# Substitutions in a minibinder against a Caulobacter RidA family protein

The target was a RidA family protein from Caulobacter.

Target sequence: MSIQRIGAATTGTGGNALPFCQATIANGFVFVSGQVPMDENGVLVDGGVVPQTHKVIENIVGILAKAGCTLKDVVKANVWLDDARDFHAFNRVYNSYFGDALPARACVQSPMMVDCKVEIEVIALVPQA

Starting binder sequence: SDDDDEEDEVKAAILFKLLAIVIPLSDDIPRDTLIRLLKRALKYIRDLEKKGNTHYREPKKMVKDKLRELGIKVD

Co-folded model of the target and the binder:
Amino acid sequence: MSIQRIGAATTGTGGNALPFCQATIANGFVFVSGQVPMDENGVLVDGGVVPQTHKVIENIVGILAKAGCTLKDVVKANVWLDDARDFHAFNRVYNSYFGDALPARACVQSPMMVDCKVEIEVIALVPQA
Amino acid sequence: SDDDDEEDEVKAAILFKLLAIVIPLSDDIPRDTLIRLLKRALKYIRDLEKKGNTHYREPKKMVKDKLRELGIKVD
């Protein structure tokens, strides 16, 4: 058994030397770090929970693809919402992506370490053959 | 029904959007991994076409074009 690391940052990688990977892979499971609604330049997307949820899921899709996974391979989603009043609007966007293959989910109200409306982390299973 | 057609159009638009995210990341994705993802998408689309679903023409073209660019023969 070995652990693969996707997007591991080291000193001198030119941007963000944060102490975590984009994802790890072990025993066929992909663990994706919590995604916030930042673009490739580290800028938060404007417009509240709706555009931010789109961006978070887009970030997740890009990371999953590096592991050979799609959203249909996600088995667990953990969601943090800054404002519980955003729950319905969040679910509407979330369901447009996950509605055909729903993962197990936890969704809680909490502020994040970034000043944003939503953060999502996922666990996926790499398809065999 | 009209509801089924609208749902299929939404699903096809989402697949197109997700392919538009994945395909430009091709330098960050191992070649064999990207080929498998694209073949998986193409099979999904072809299975829907066998059932009469014609909404996936645009994402199908994206997938076939990228596979050909990667040297994979596709009809």
């Amino acid at each position: 058994m070995s652990i693969q690391r996707i997007g591991a940052a080291t000193t001198g990688t030119g941007g963000n030397a944060l102490p975590f990977c984009q994802a790890t892979i072990a025993n066929g499971f992909v663990f994706v770090s919590g995604q916030v609604p930042m673009d490739e330049n580290g800028v938060l997307v404007d417009g509240g929970v709706v555009p931010q949820t789109h961006k978070v899921i887009e970030n997740i899709v890009g990371i999953l693809a590096k592991a050979g996974c799609t959203l249909k391979d996600v088995v667990k989603a953990n969601v943090w919402l800054d404002d519980a009043r955003d729950f319905h609007a969040f679910n509407r966007v979330y369901n447009s992506y996950f509605g055909d293959a729903l993962p197990a989910r936890a969704c809680v109200q909490s502020p994040m370490m970034v000043d944003c409306k939503v953060e999502i982390e996922v666990i996926a299973l790499v398809p065999q053959a | 029904s009209d509801d089924d057609d609208e749902e299929d159009e939404v699903k096809a638009a989402i697949l197109f959007k997700l392919l538009a995210i994945v395909i430009p990341l091709s330098d960050d994705i191992p070649r064999d991994t990207l080929i498998r993802l694209l073949k998986r998408a193409l099979k999904y689309i072809r299975d829907l076409e066998k059932k009469g679903n014609t909404h996936y023409r645009e994402p199908k073209k994206m997938v076939k074009d990228k596979l050909r660019e990667l040297g994979i023969k596709v009809d």

All structures and binding outcomes described here were predicted by computation, and none was measured.

## Round 1: L18→E, I21→Q, L25→Y and D28→A

In the starting binder, which served as the first template, L18 rested on target V61 and Y97, I21 on target E58 and L25 on target G62, while D28 grazed target K66. With all four substituted, the binder was predicted to be far weaker than the template. No reliable binding pose emerged. Placing polar groups at two hydrophobic contacts was a plausible cause, although no substitution was isolated.

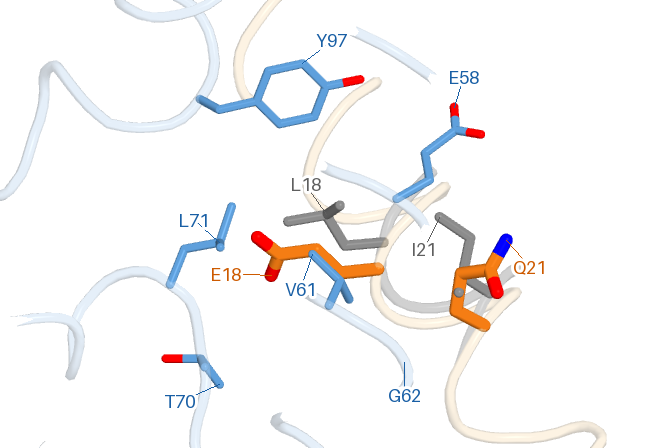
Binder L18→E and I21→Q, with old side chains in gray and new ones in orange, beside target residues in blue, including E58, V61 and Y97. In every panel, a dashed line is a polar contact in that particular model; only those that persist from model to model count as bonds in the text.

## Round 2: L37→W

L37, in the binder's second helix, lay against target A65, G68 and C69. The model suggested that tryptophan here left affinity lower than before. W37 contacted target A65, G68 and T70 and hydrogen-bonded to the C69 backbone, and binder R40 gained contacts with target G68 and P127. However, binder K17 lost its hydrogen bonds to target H54 and Y97, which may have outweighed those gains in this template.

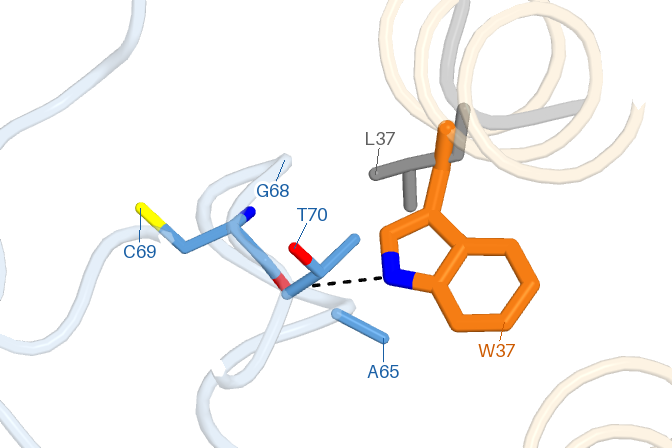
Binder L37→W with target A65, G68, C69 and T70.

## Round 3: K11→Y, I21→V and D28→N

Binder K11 formed a salt bridge with target D100, I21 leaned on target E58, and D28 lightly touched target K66. Computed against the template, the three substitutions were strongly negative for binding. The variant could not be placed with confidence, so loss of the salt bridge remained only one possible explanation.

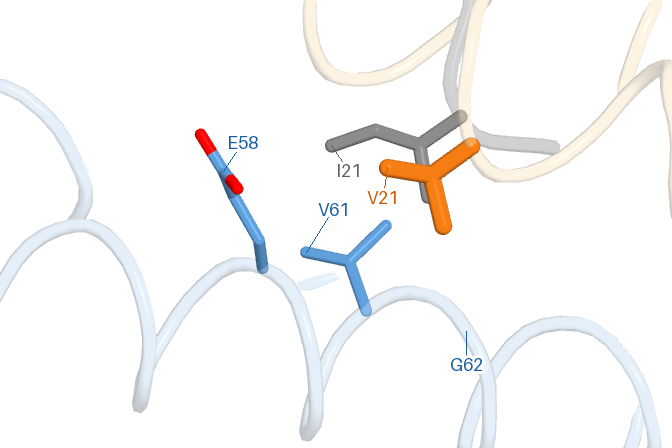
Binder I21→V with target E58, V61 and G62.

## Round 4: L25→A and R40→Q

The binder's loop residue L25 covered target G62, and its R40 formed a salt bridge with target D73. The doubly substituted variant showed a large loss of predicted affinity. It had no dependable pose, perhaps because a hydrophobic contact had been trimmed and a charge pair removed at once.

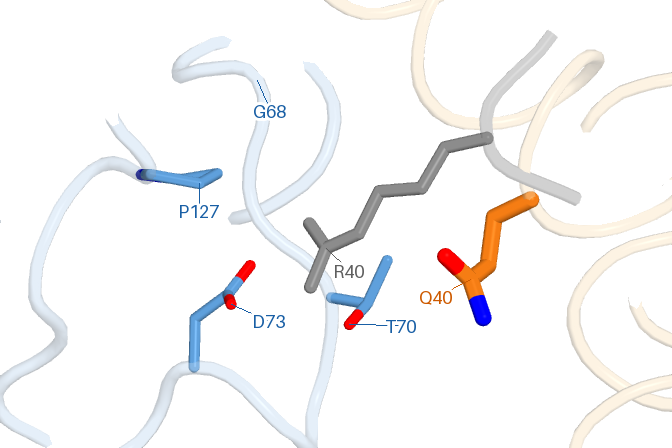
Binder R40→Q, laid onto the template's pose, with target G68, T70, D73 and P127.

## Round 5: K17→E

K17, in the binder's first helix, formed a salt bridge with target E58 and hydrogen bonds with target H54 and Y97. Reversing its charge was predicted to destabilize the complex severely. No convincing pose remained, probably because glutamate repelled the same target carboxylate that lysine had attracted.

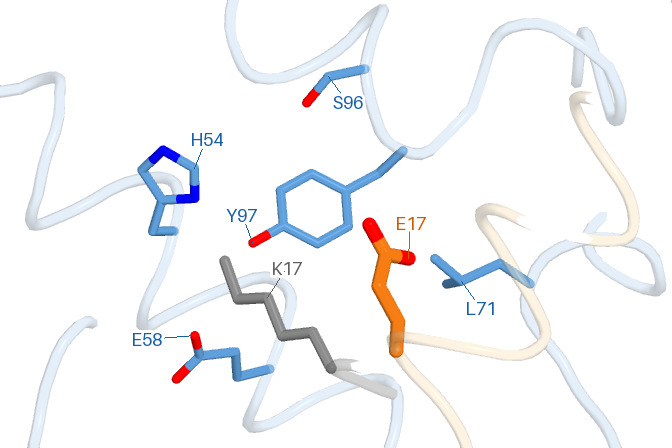
Binder K17→E with target residues including H54, E58 and Y97.

## Round 6: L18→I, L37→W and L48→Q

Binder L18 contacted target V61 and Y97, L37 contacted target A65, G68 and C69, and L48 had no persistent partner on the target. The combination was judged roughly neutral for predicted binding, and the template was kept. I18 touched only target V61, W37 repeated its contacts from round 2, and binder R40 reached target P127. The other two substitutions apparently offset the cost of tryptophan, but their shares could not be separated.

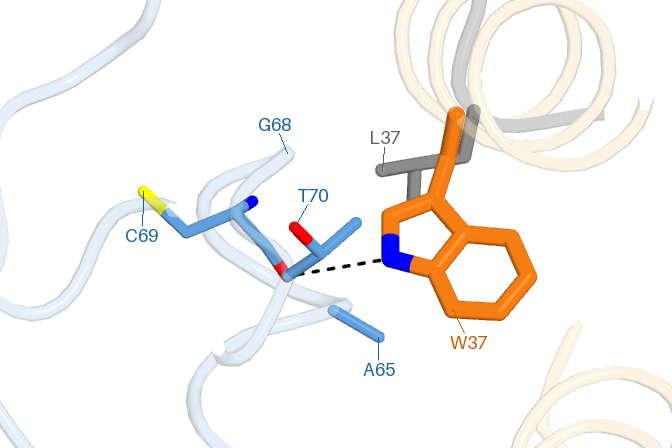
Binder L37→W beside target A65, G68, C69 and T70.

## Round 7: V10→E, K17→R and I21→V

Binder V10 made no lasting target contact, whereas K17 engaged target H54, E58 and Y97, and I21 also lay against E58. The binder with these substitutions was predicted to be stronger and became the template. R17 kept the salt bridge to target E58 without lysine's two hydrogen bonds, V21 still touched E58, and E10 brushed target S96. These contacts did not explain the gain, although they were consistent with a need for positive charge at binder position 17.

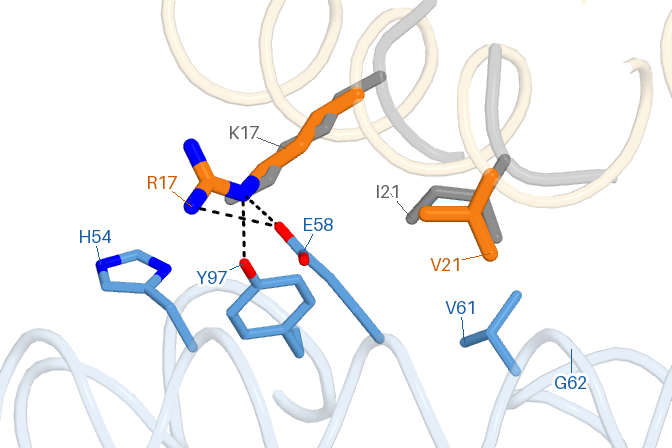
Binder K17→R and I21→V with target residues including H54, E58 and V61.

## Round 8: R17→V, D28→S, L37→I and Y44→F

Binder R17 paired with target E58, and L37 sat on target A65, G68 and C69. Binder D28 only skimmed target K66, as Y44 did target K72 and D100. The model suggested that the four substitutions left affinity far lower than before. No pose was well defined. Losing the charge at position 17 was a reasonable suspect, though the other changes may have contributed.

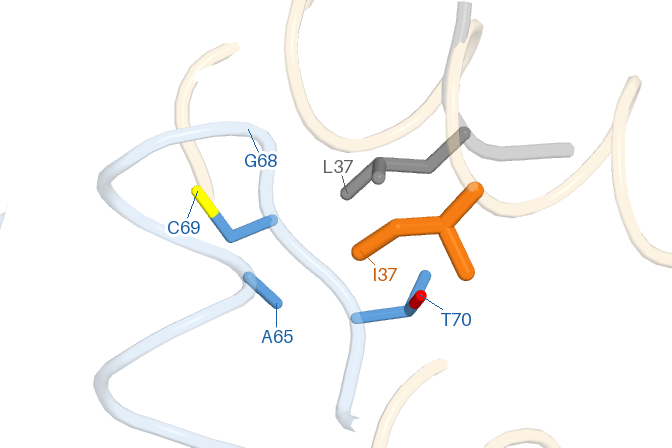
Binder L37→I, laid onto the template's pose, with target A65, G68, C69 and T70.

## Round 9: L18→I and I29→M

Binder L18 lay on target V61 and Y97, and the loop residue I29 on target A65 and K66. Relative to the template, the computed effect of the pair was strongly negative. Both substitutions preserved hydrophobic character, so side-chain shape may have mattered, but there was no trustworthy pose to show how.

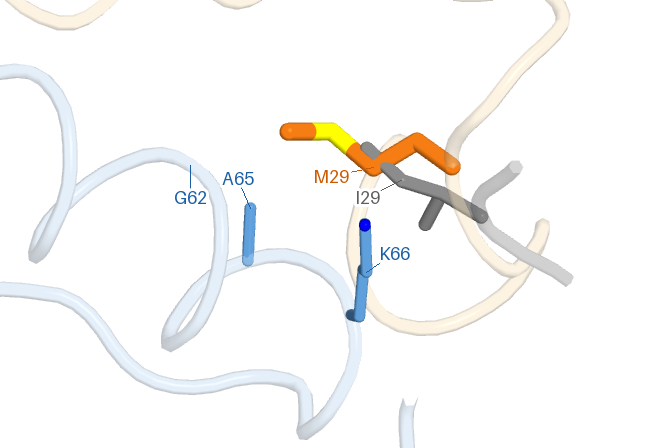
Binder I29→M, laid onto the template's pose, with target G62, A65 and K66.

## Round 10: Y44→L

Y44, in the binder's second helix, made only marginal contact with target K72 and D100. The leucine variant suffered a large loss of predicted affinity. It lacked a reliable pose, which such slight contacts did not explain. The tyrosine ring or hydroxyl may have supported the binder's fold or its orientation on the target.

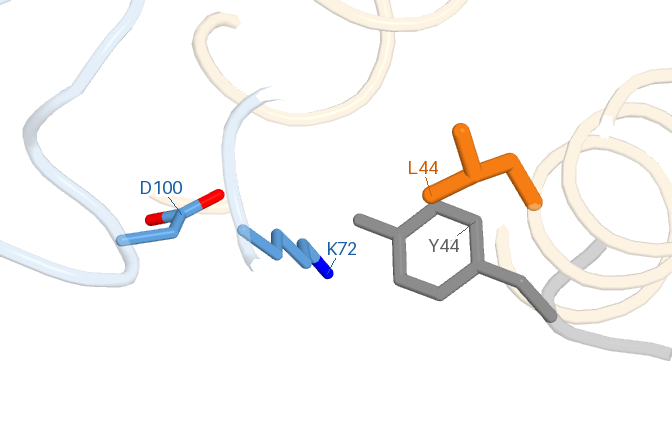
Binder Y44→L, laid onto the template's pose, with target K72 and D100.

## Round 11: V21→H, P30→W and L37→M

Binder V21 rested on target E58, P30 grazed target K66, and L37 covered target A65, G68 and C69. Together, the substitutions were predicted to destabilize the complex greatly. The binding mode became uncertain. Added bulk or the loss of a loop-stiffening proline could have been responsible.

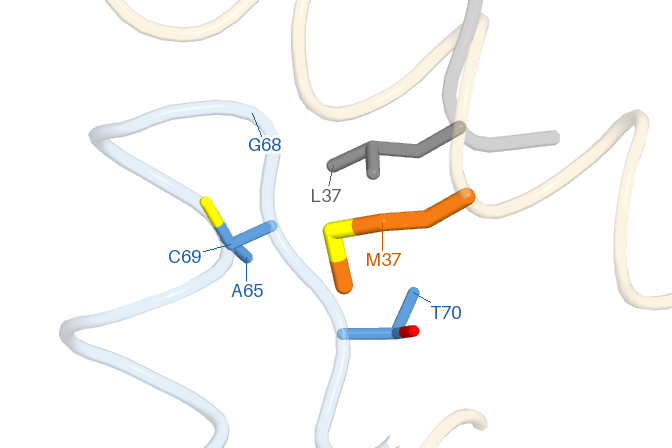
Binder L37→M, laid onto the template's pose, with target A65, G68, C69 and T70.

## Round 12: E10→H and D28→E

Binder E10 and D28 scarcely reached target S96 and K66, respectively. This pair of substitutions was a predicted winner for binding and was carried into the template. H10 now rested against target S96, while E28 lay along target K66 and formed a salt bridge with it. Glutamate's extra methylene probably brought the charge within range, although either substitution could have supplied the gain.

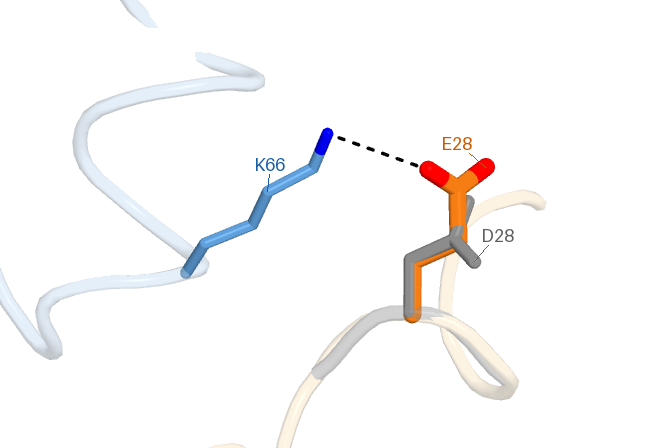
Binder D28→E with target K66.

## Round 13: H10→L, L18→R and L37→F

Binder H10 touched target S96, L18 touched target V61 and Y97, and L37 touched target A65, G68 and C69. The binder with all three replaced was predicted to be much weaker than the template. It adopted no clear pose. Forcing a charged arginine against a hydrophobic patch seemed a likely cause, echoing the glutamate of round 1, but neither was tested alone.

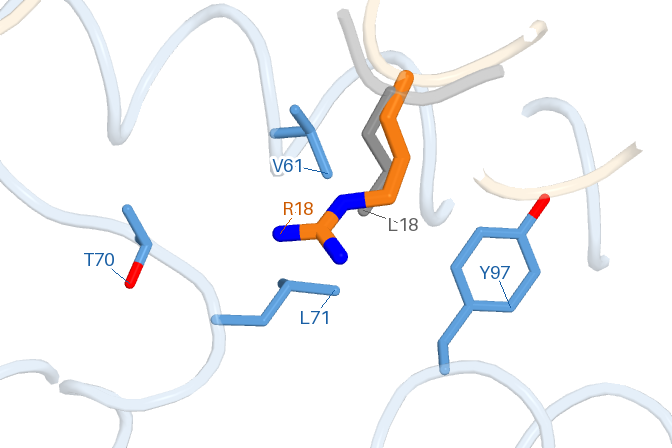
Binder L18→R with target V61, T70, L71 and Y97.

## Round 14: I29→Y, T33→Q and R40→M

Binder I29 sat against target A65 and K66, T33 brushed target A65 and G68, and R40 paired with target D73. According to the model, substituting them left affinity far below that of the template. No pose could be trusted. As in round 4, removal of the arginine salt bridge was a candidate cause, though tyrosine might also have crowded the loop.

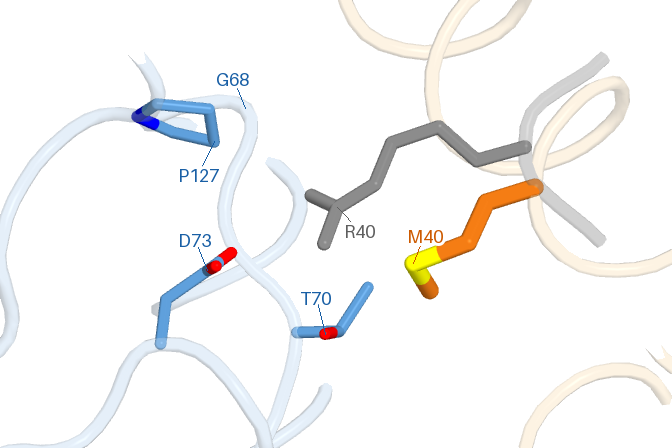
Binder R40→M, laid onto the template's pose, with target G68, T70, D73 and P127.

## Round 15: F16→K, L37→W, K51→Q and Y56→M

Of these four binder residues, only L37 consistently touched the target, at A65, G68 and C69. Computed against the template, the set was positive for binding, and all four substitutions were retained.

W37 lay on target A65 and T70 and hydrogen-bonded to the C69 backbone, as an indole can and a leucine side chain cannot. Binder H10 and Y44 gained hydrogen bonds to target S96 and D100, respectively, and binder I14 settled against S96. Since tryptophan alone had been unfavorable in round 2, its value presumably depended on the surrounding sequence, or the gain came from the accompanying substitutions.

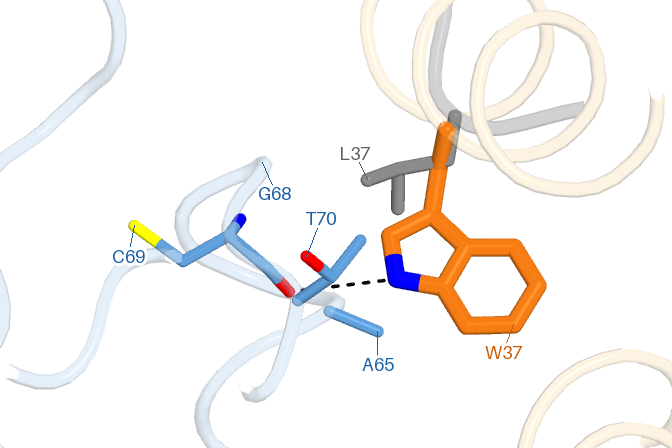
Binder L37→W shown with target A65, G68, C69 and T70.

## Round 16: I14→V and I29→V

Binder I14 spanned target S96 and Y97, and I29 spanned target A65 and K66. The variant with both shortened by one carbon showed a large predicted affinity loss. V29 kept both partners, but V14 lost target S96, and binder H10 lost its hydrogen bond to that serine. This suggested looser packing around position 14, without excluding a cost at position 29.

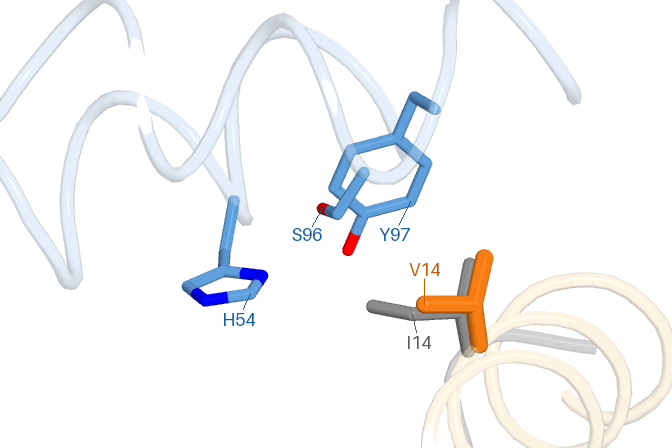
Binder I14→V with target H54, S96 and Y97.

## Round 17: L18→I

Binder L18, still against target V61 and Y97, was now replaced on its own. The substitution was predicted to stabilize the complex and was adopted. I18 kept both contacts, and binder V21 gained one with target V61, suggesting that the altered branching let the first helix fit more closely. The same substitution had appeared in the neutral round 6 and the strongly unfavorable round 9, where its companions or the earlier templates may have masked any benefit.

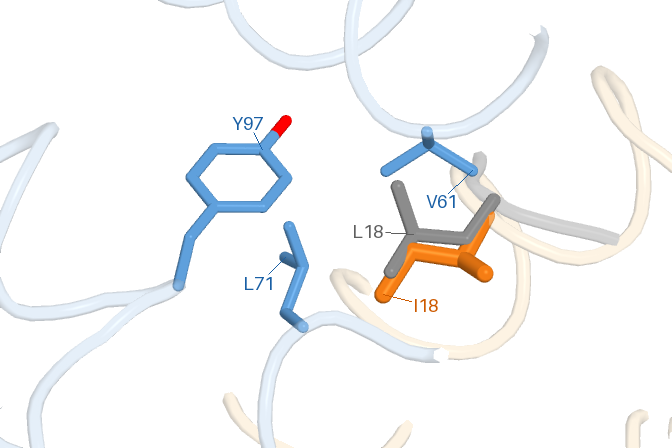
Binder L18→I with target V61, L71 and Y97.

## The final design and the target's preferences

The best design combined the substitutions of rounds 7, 12, 15 and 17, with H10 superseding E10, and was predicted to bind far better than the starting binder, through a confidently modelled interface.

Final binder sequence: SDDDDEEDEHKAAILKRILAVVIPLSDEIPRDTLIRWLKRALKYIRDLEKQGNTHMREPKKMVKDKLRELGIKVD

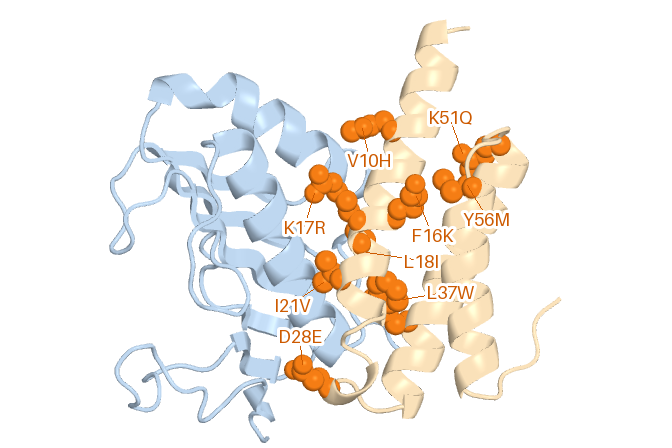
The whole final complex, with the target in pale blue, the binder in pale orange and side chains that differ from the start as orange spheres.

The predictions favored a strip of closely fitted aliphatic side chains on the binder: I14 against target S96 and Y97, I18 against V61 and Y97, V21 against E58 and V61, V22 against A65, L25 against G62, and I29 against A65 and K66. Around it they favored complementary charges with long reach, namely binder R17, E28 and R40 opposite target E58, K66 and D73. Rings capable of hydrogen bonding completed the interface, with binder H10 at target S96, Y44 at target D100 and, in a suitable background only, W37 at the target's C69 backbone.

The clearest changes to avoid, each predicted to be very costly on its own, were a negative charge at binder position 17 and leucine in place of Y44. On the less direct evidence of combined substitutions, the predictions also disfavored charge at position 18, removal of the arginine at position 40, and departures from isoleucine at positions 14 and 29.